Side-chain substitutions in a minibinder against an ImmA/IrrE family metallo-endopeptidase

The target is an ImmA/IrrE family metallo-endopeptidase from Candidatus Saccharibacteria.

Target sequence: MTKEDFKRIEQKASKVLSDNYIIEPFVNVFDIANGEGISIEYRKMPQGNTDVSGFFDSTTRTIYVNVDNSIARRTYTVAHELGHYFLEHKPDEYGLYRRNNSYDEIKEQKEKEADCFAANLLMPENMIRKELREYPFLKSSIQLLADRFGVSPSAMAYRLMNLRIIKR

Starting minibinder sequence: SSDEEENFEEYFEQFKGMDEEEILEVLKEYFGEEDGEEFFEDFVDAFGEDALEVIIEILVDIFS

Structure prediction before any mutation:
Amino acid sequence: MTKEDFKRIEQKASKVLSDNYIIEPFVNVFDIANGEGISIEYRKMPQGNTDVSGFFDSTTRTIYVNVDNSIARRTYTVAHELGHYFLEHKPDEYGLYRRNNSYDEIKEQKEKEADCFAANLLMPENMIRKELREYPFLKSSIQLLADRFGVSPSAMAYRLMNLRIIKR
Amino acid sequence: SSDEEENFEEYFEQFKGMDEEEILEVLKEYFGEEDGEEFFEDFVDAFGEDALEVIIEILVDIFS
């Protein structure tokens, strides 16, 4: 992803937050989906090598979420699928397999874009920096910061690395 | 040298000597078994063979 791609996706996530009047953690992605007329349904997924966390069905406007995942994982899954929705990704760009190299590269790019959107939606830089200014001890207590934003410790650690708040 | 640089180097040398299983156990102890395993798996997925070094740097930041 280019710098322009990161900025475009950050701005898109920021607009979604602004449109929903969200200025403080935690970001309730279930309310955001509901405001777009998108249903969220929980399903027990088959056991196997491919753990499916969820997917967005644009035909029924429904995000399906693996019920066996943690609340933090389900929250991230909804944010990720909202990324496909808000970034206007088409199902064949991240769903159907076509046998050529450009398909694999497009799918990888769209998944990276959806992850970038989810991170910016759930863990906005301005909200993180505000929390750390008000509560400096949270920088050394990633678990508490993650709880505040409703995300996993790994997601928060990865975010802080990308924001260069902790060393890489 | 500053106290921060000395503290960082001490933790880094401590964790650098650990293998994957030892680092996984540190993650489990700090975050709990489920979140610790998830942390490890997520960083392996993101960084491949570089994952251990990246995790060590994060642990040093947490403990320093």

All structures here are predicted, and each verdict on binding is computed from their interfaces rather than measured.

The first step, Y30I/F39Y/E57K, is predicted to impair binding. In the starting binder, Phe39 lies against the target's Pro153, Ser154 and Ala157, while Tyr30 and Glu57 only graze the target. The variant cannot be placed reliably, so its contacts are unknown. A hydroxyl may be unwelcome in the pocket of Phe39, and a lysine may be repelled by the target's nearby Arg168, but the effects cannot be separated. The starting design is kept.

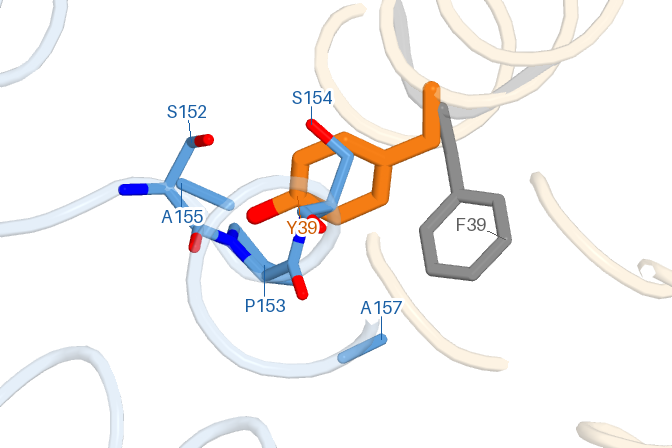
F39Y laid onto the earlier pose beside the target's Pro153, Ser154 and Ala157, with the old side chain gray, the new one orange and target residues blue. Dashes in these pictures mark polar contacts in a single prediction; the text follows the consensus of the predictions, so the two can differ.

With A46I, predicted affinity rises. Ala46, in the binder's third helix, hardly reaches the target's Tyr158, whereas isoleucine rests against it. The larger hydrophobic side chain probably covers aromatic surface that a methyl group leaves exposed. This variant becomes the best design so far.

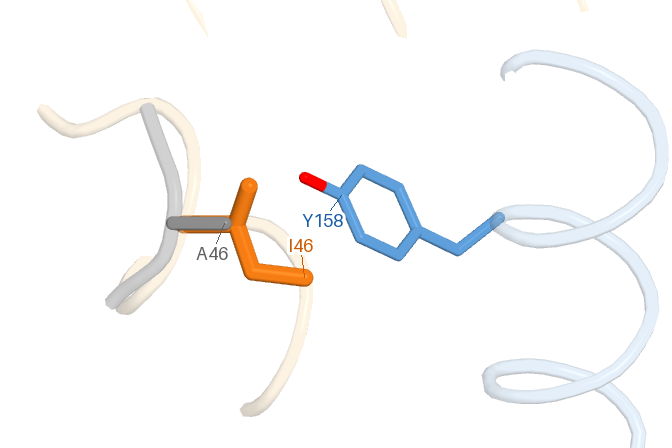
A46I beside the target's Tyr158.

F8M/Y30D is expected to hurt badly. The binder's Phe8 has no lasting contact with the target, and Tyr30 only brushes the target's Ser140 and Gln143, so the contacts do not explain the loss. No dependable pose emerges. Removing two aromatic rings might weaken the binder's own fold, and the pair is discarded.

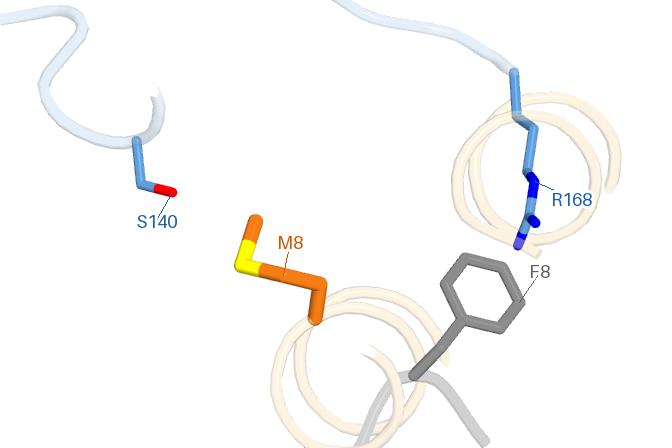
F8M laid onto the earlier pose, with the target's Ser140 and Arg168.

Predicted binding is reduced by F8M/E38Q, which is also set aside. The binder's Glu38 formed a salt bridge with the target's Arg73 at the start, though it now only skirts that residue. Glutamine keeps the shape but gives up the charge, perhaps weakening the attraction. With the complex uncertain and F8M present again, the cause stays open.

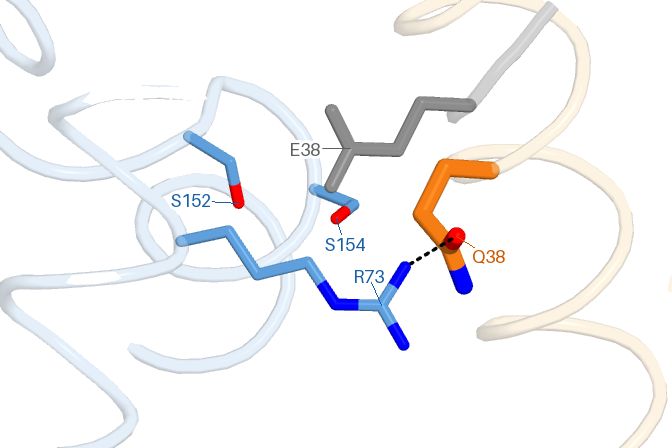
E38Q near the target's Arg73, Ser152 and Ser154.

E38W/I46V/F47Y is far inferior by the score and is dropped. Tryptophan replaces the binder's acid near the target's Arg73, valine shortens the side chain touching the target's Tyr158, and tyrosine adds a hydroxyl to a ring that lies on Tyr158 and Met161. Any of these could disturb the fit, and the model settles on no clear arrangement that would tell them apart.

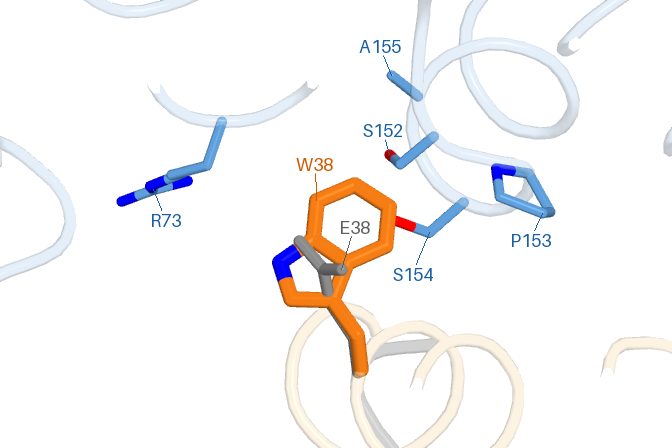
E38W laid onto the earlier pose near the target's Arg73, Ser152, Pro153 and Ser154.

Under F31L/V54A, predicted affinity falls, and neither substitution is kept. Phe31, in the binder's second helix, spans the target's Ile142, Gln143 and Pro153, while Val54, in the fourth, meets the target's Met161. Both replacements are smaller, and the variant's position is poorly defined. Lost hydrophobic surface is a possible cause, though the pair does not show which site matters.

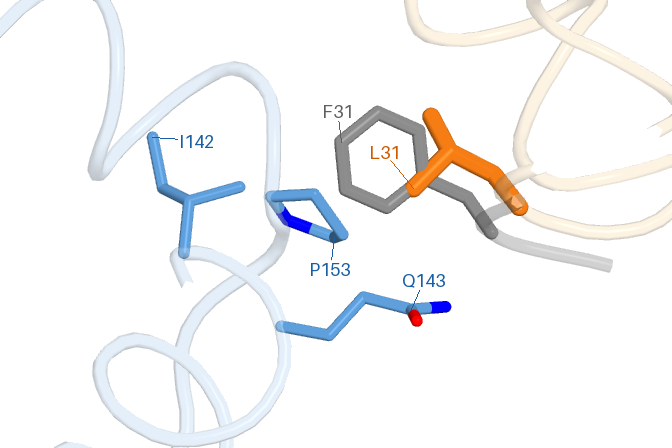
F31L beside the target's Ile142, Gln143 and Pro153.

F39Y/I58F is predicted to impair binding severely and is rejected. The binder's Phe39 sits on the target's Pro153, Ser154 and Ala157, and its Ile58 on the target's Met161. Both substitutions add bulk where the surfaces already meet. Crowding is therefore plausible, although there is no trustworthy pose in which to see it.

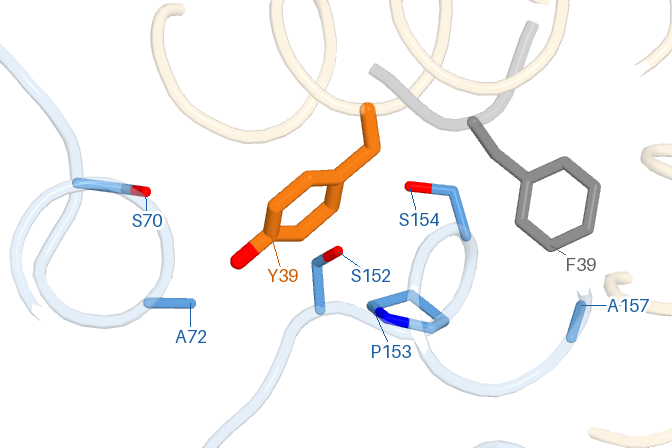
F39Y near the target's Pro153, Ser154 and Ala157.

I46P alone makes predicted affinity fall sharply, and the binder no longer docks convincingly. Proline lacks the reach that brings isoleucine to the target's Tyr158. It also has no backbone amide hydrogen to give to a helical hydrogen bond, so it probably distorts the binder's third helix, which carries much of the interface. Ile46 stays.

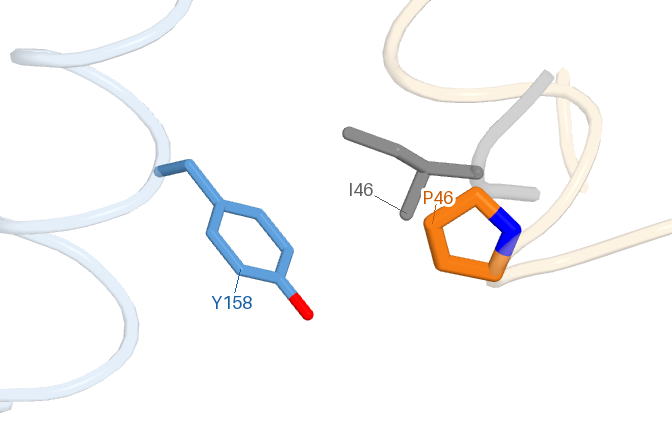
I46P beside the target's Tyr158.

The single substitution E57I is expected to hurt. The binder's Glu57 makes only a glancing contact with the target's Arg168, yet replacing it leaves the complex without a settled geometry. Opposite charges attract even without close contact, which suggests that the acid contributes something isoleucine cannot. Glutamate is retained.

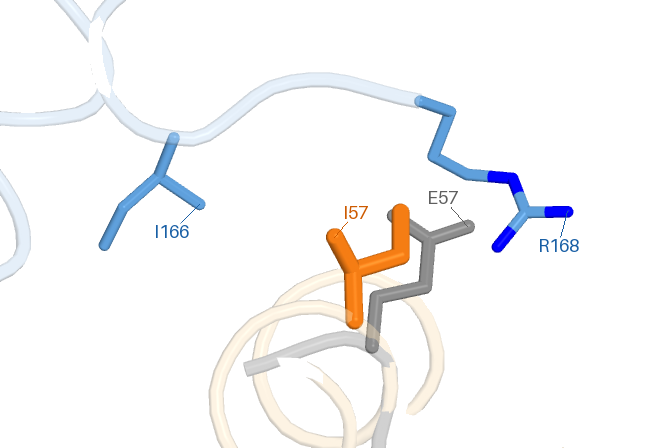
E57I near the target's Ile166 and Arg168.

I58V/D61Y/I62L is predicted to improve binding. All three positions lie in the binder's fourth helix. Asp61 only skimmed the target, whereas Tyr61 lies against the target's Lys139 and Ile166 and forms a hydrogen bond to the Lys139 backbone. Tyrosine suits such a site because it offers both a broad ring and a polar tip. Val58 trades the firm contact of isoleucine with the target's Met161 for light ones with Ile142, Ala157 and Met161, and Leu62 keeps the contact with Ile142.

Elsewhere, the binder's Tyr30 gains a hydrogen bond to the backbone of the target's Ser140, and its Phe47 loses contact with Met161. Tyr61 is the most visible gain, but it is not tested alone. All three substitutions enter the best design so far.

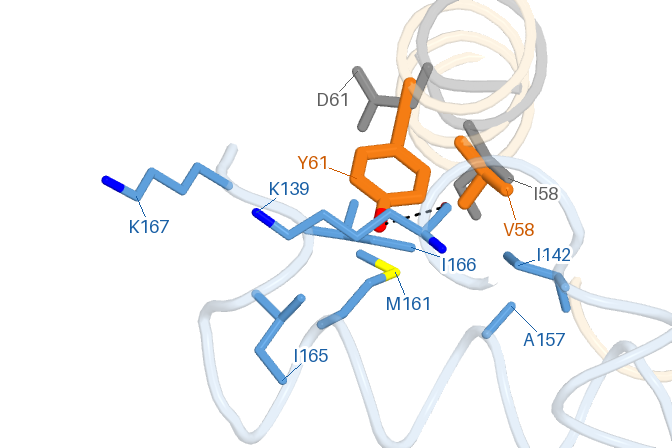
D61Y and I58V among the target's Lys139, Ile142, Ala157, Met161 and Ile166.

Y30V/E57D is superior by the score and is carried forward. Val30 gives up the hydrogen bond to the target's Ser140 and makes no regular contact. The binder's Glu57 had by now come to rest against the target's Arg168 in a salt bridge, and the shorter Asp57 preserves that bridge with less packing. These contacts do not account for the gain, but they suggest that the Tyr30 hydrogen bond is dispensable.

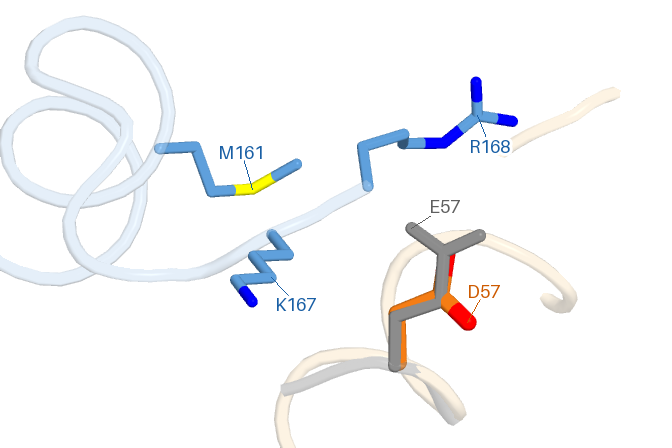
E57D with the target's Met161, Lys167 and Arg168.

Predicted binding is greatly reduced with F31G/I46M, and the pair is not adopted. Glycine removes the binder's ring from the target's Ile142, Gln143 and Pro153, and tends to loosen a helix. Methionine offers the target's Tyr158 a more flexible partner than isoleucine. The loss of the ring looks the harsher change, but that is an inference, since the variant has no reliable placement.

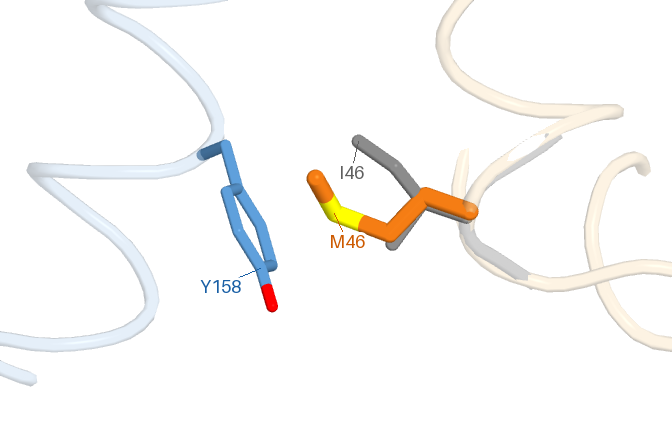
I46M laid onto the earlier pose beside the target's Tyr158.

I46T/D57E/Y61L is expected to hurt considerably and goes no further. Threonine puts a smaller, polar group at the binder's contact with the target's Tyr158. Leucine cannot make the side-chain hydrogen bond that ties Tyr61 to the backbone of the target's Lys139. Glutamate at 57 keeps the charge and has bridged to the target's Arg168 before, so the other two seem likelier causes, although the new contacts are unresolved.

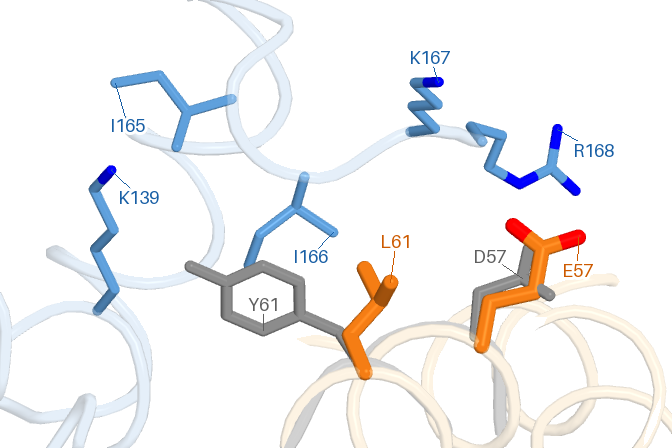
Y61L and D57E laid onto the earlier pose near the target's Lys139, Ile166 and Arg168.

With E38H/F39L/F47Y, predicted affinity falls steeply and the binding mode becomes uncertain. The binder's Glu38 is again in a salt bridge with the target's Arg73, which histidine cannot reproduce. Leucine removes the flat ring over the target's Pro153, Ser154 and Ala157, and tyrosine adds polarity beside its Tyr158 and Met161. Three contacts change together, so none can be singled out. The variant is discarded.

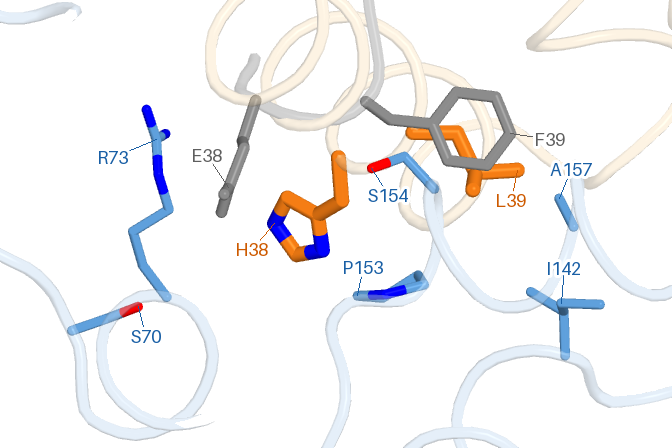
F39L and E38H near the target's Arg73, Pro153, Ser154 and Ala157.

D45N leaves predicted binding essentially unchanged. Neither aspartate nor asparagine at this position of the binder's third helix engages the target consistently. Unlike the acids that face arginines, this one appears to have no partner that would miss its charge. Asp45 remains in the best design so far.

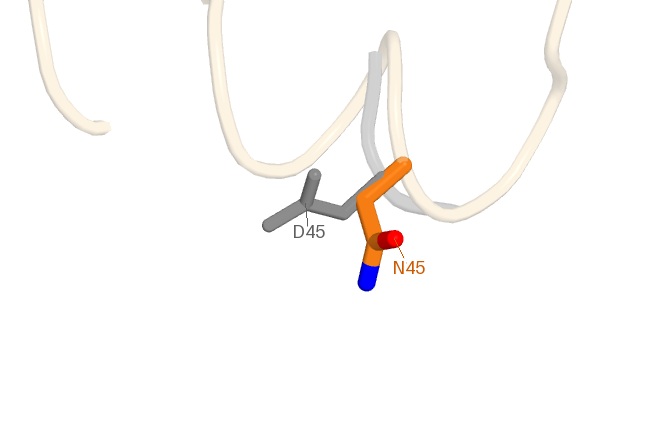
D45N, with no target residue close enough to be drawn.

S2A/V54A is expected to help, and both substitutions are kept. Position 2 of the binder stays clear of the target, and Ala54 only grazes the target's Met161 and Arg168, where valine made fuller contact. Meanwhile the binder's Tyr61 gains contacts with the target's Ile142 and Ile165, and its Asp35 leaves the target's Pro153. The smaller side chain may let the fourth helix settle differently, or alanine may simply favor helical structure. V54A earlier accompanied a loss alongside F31L, so its effect may depend on context, or that loss may have come from position 31.

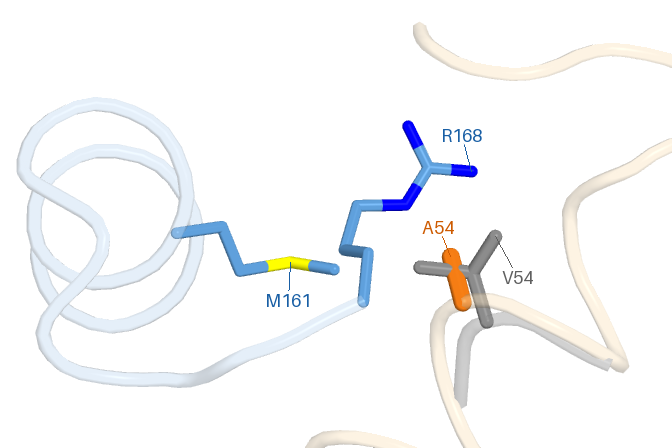
V54A beside the target's Met161 and Arg168.

F31K/F39Y/L62M is much inferior by the score and is abandoned. Lysine brings a charge to the binder's largely nonpolar contact with the target's Ile142, Gln143 and Pro153. Methionine alters a second contact with Ile142, and tyrosine again adds a hydroxyl near the target's Ala157. No credible complex is obtained. Every variant containing F39Y has a lower predicted affinity, though always with other substitutions present.

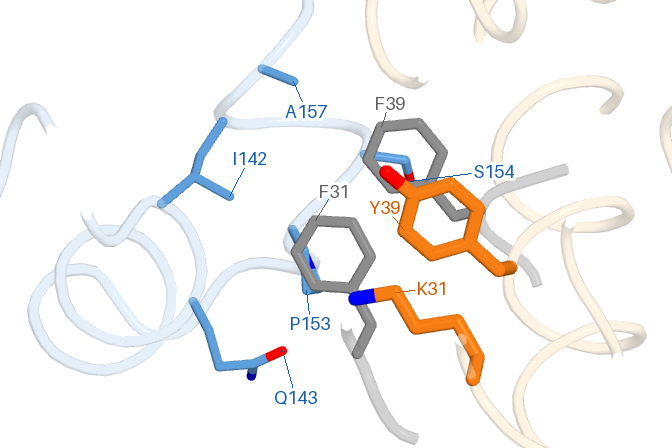
F39Y and F31K near the target's Ile142, Gln143, Pro153, Ser154 and Ala157.

D42E/F47L is predicted to impair binding heavily. The binder's Glu42 keeps the salt bridge to the target's Arg73 and the hydrogen bond to Ser154, but loses the close fit of aspartate against that serine. Where Phe47 covered the target's Tyr158, Met161 and Arg168, leucine only brushes Tyr158. Preserving the polar bonds is apparently not enough when packing is lost at both sites. Asp42 and Phe47 are retained.

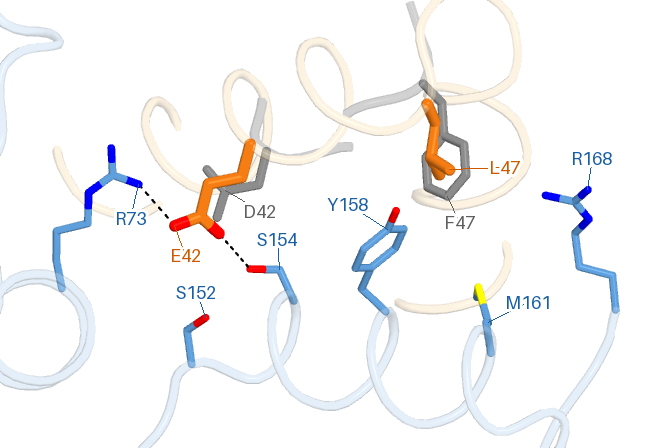
D42E and F47L with the target's Arg73, Ser154, Tyr158, Met161 and Arg168.

F31S/V58I brings a large fall in predicted affinity and is rejected. The binder's Ser31 keeps only a faint contact with the target's Pro153, losing Ile142 and Gln143, while Ile58 leans on the target's Met161 instead of Ala157. The binder shifts, and its Tyr61 loses both the hydrogen bond to Lys139 and the contact with Ile142. Isoleucine at 58 was accommodated in earlier designs, so the missing ring at 31 is the likelier cause, though it is not isolated.

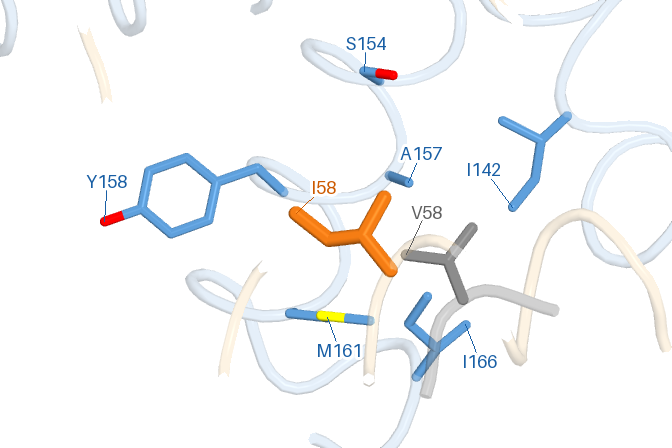
V58I among the target's Ile142, Ala157, Met161 and Ile166.

The best design overall carries S2A/Y30V/A46I/V54A/E57D/I58V/D61Y/I62L. Its predicted binding is greatly improved over the start, and its interface is modelled with confidence.

Final minibinder sequence: SADEEENFEEYFEQFKGMDEEEILEVLKEVFGEEDGEEFFEDFVDIFGEDALEAIIDVLVYLFS

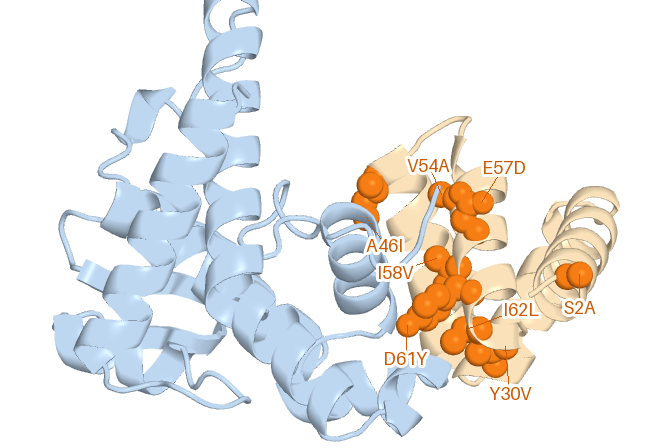
The whole final complex, with the target pale blue, the binder pale orange and the side chains that differ from the start as orange spheres.

For this target, the predictions favor a hydrophobic face laid along the helix bearing Pro153, Ser154, Ala157, Tyr158 and Met161 and reaching across to Ile142. Phenylalanines at binder positions 31, 39, 43 and 47 supply most of it. Every variant that replaces Phe31, Phe39 or Phe47 is predicted to bind less well, although none changes one of them alone, and Phe43 is untested. Isoleucine at 46, against the target's Tyr158, is the one gain traced to a single substitution. Modest aliphatic side chains fit along the fourth helix, with alanine at 54, valine at 58 and leucine at 62.

Around that face, the predictions favor acids opposite the target's arginines: binder Glu38 and Asp42 for Arg73, with Asp42 also bonding to Ser154, and Asp57 for Arg168. A tyrosine at 61 both covers the target's Ile142, Ile165 and Ile166 and bonds to the Lys139 backbone. The charge at binder position 45 seems to matter little. The clearest things to avoid are proline at 46 and a hydrophobic replacement such as isoleucine for the acid at 57. The combined substitutions also argue, less directly, against shrinking the interface rings or making them polar, removing the charge at 38, and placing a bulky ring at 58.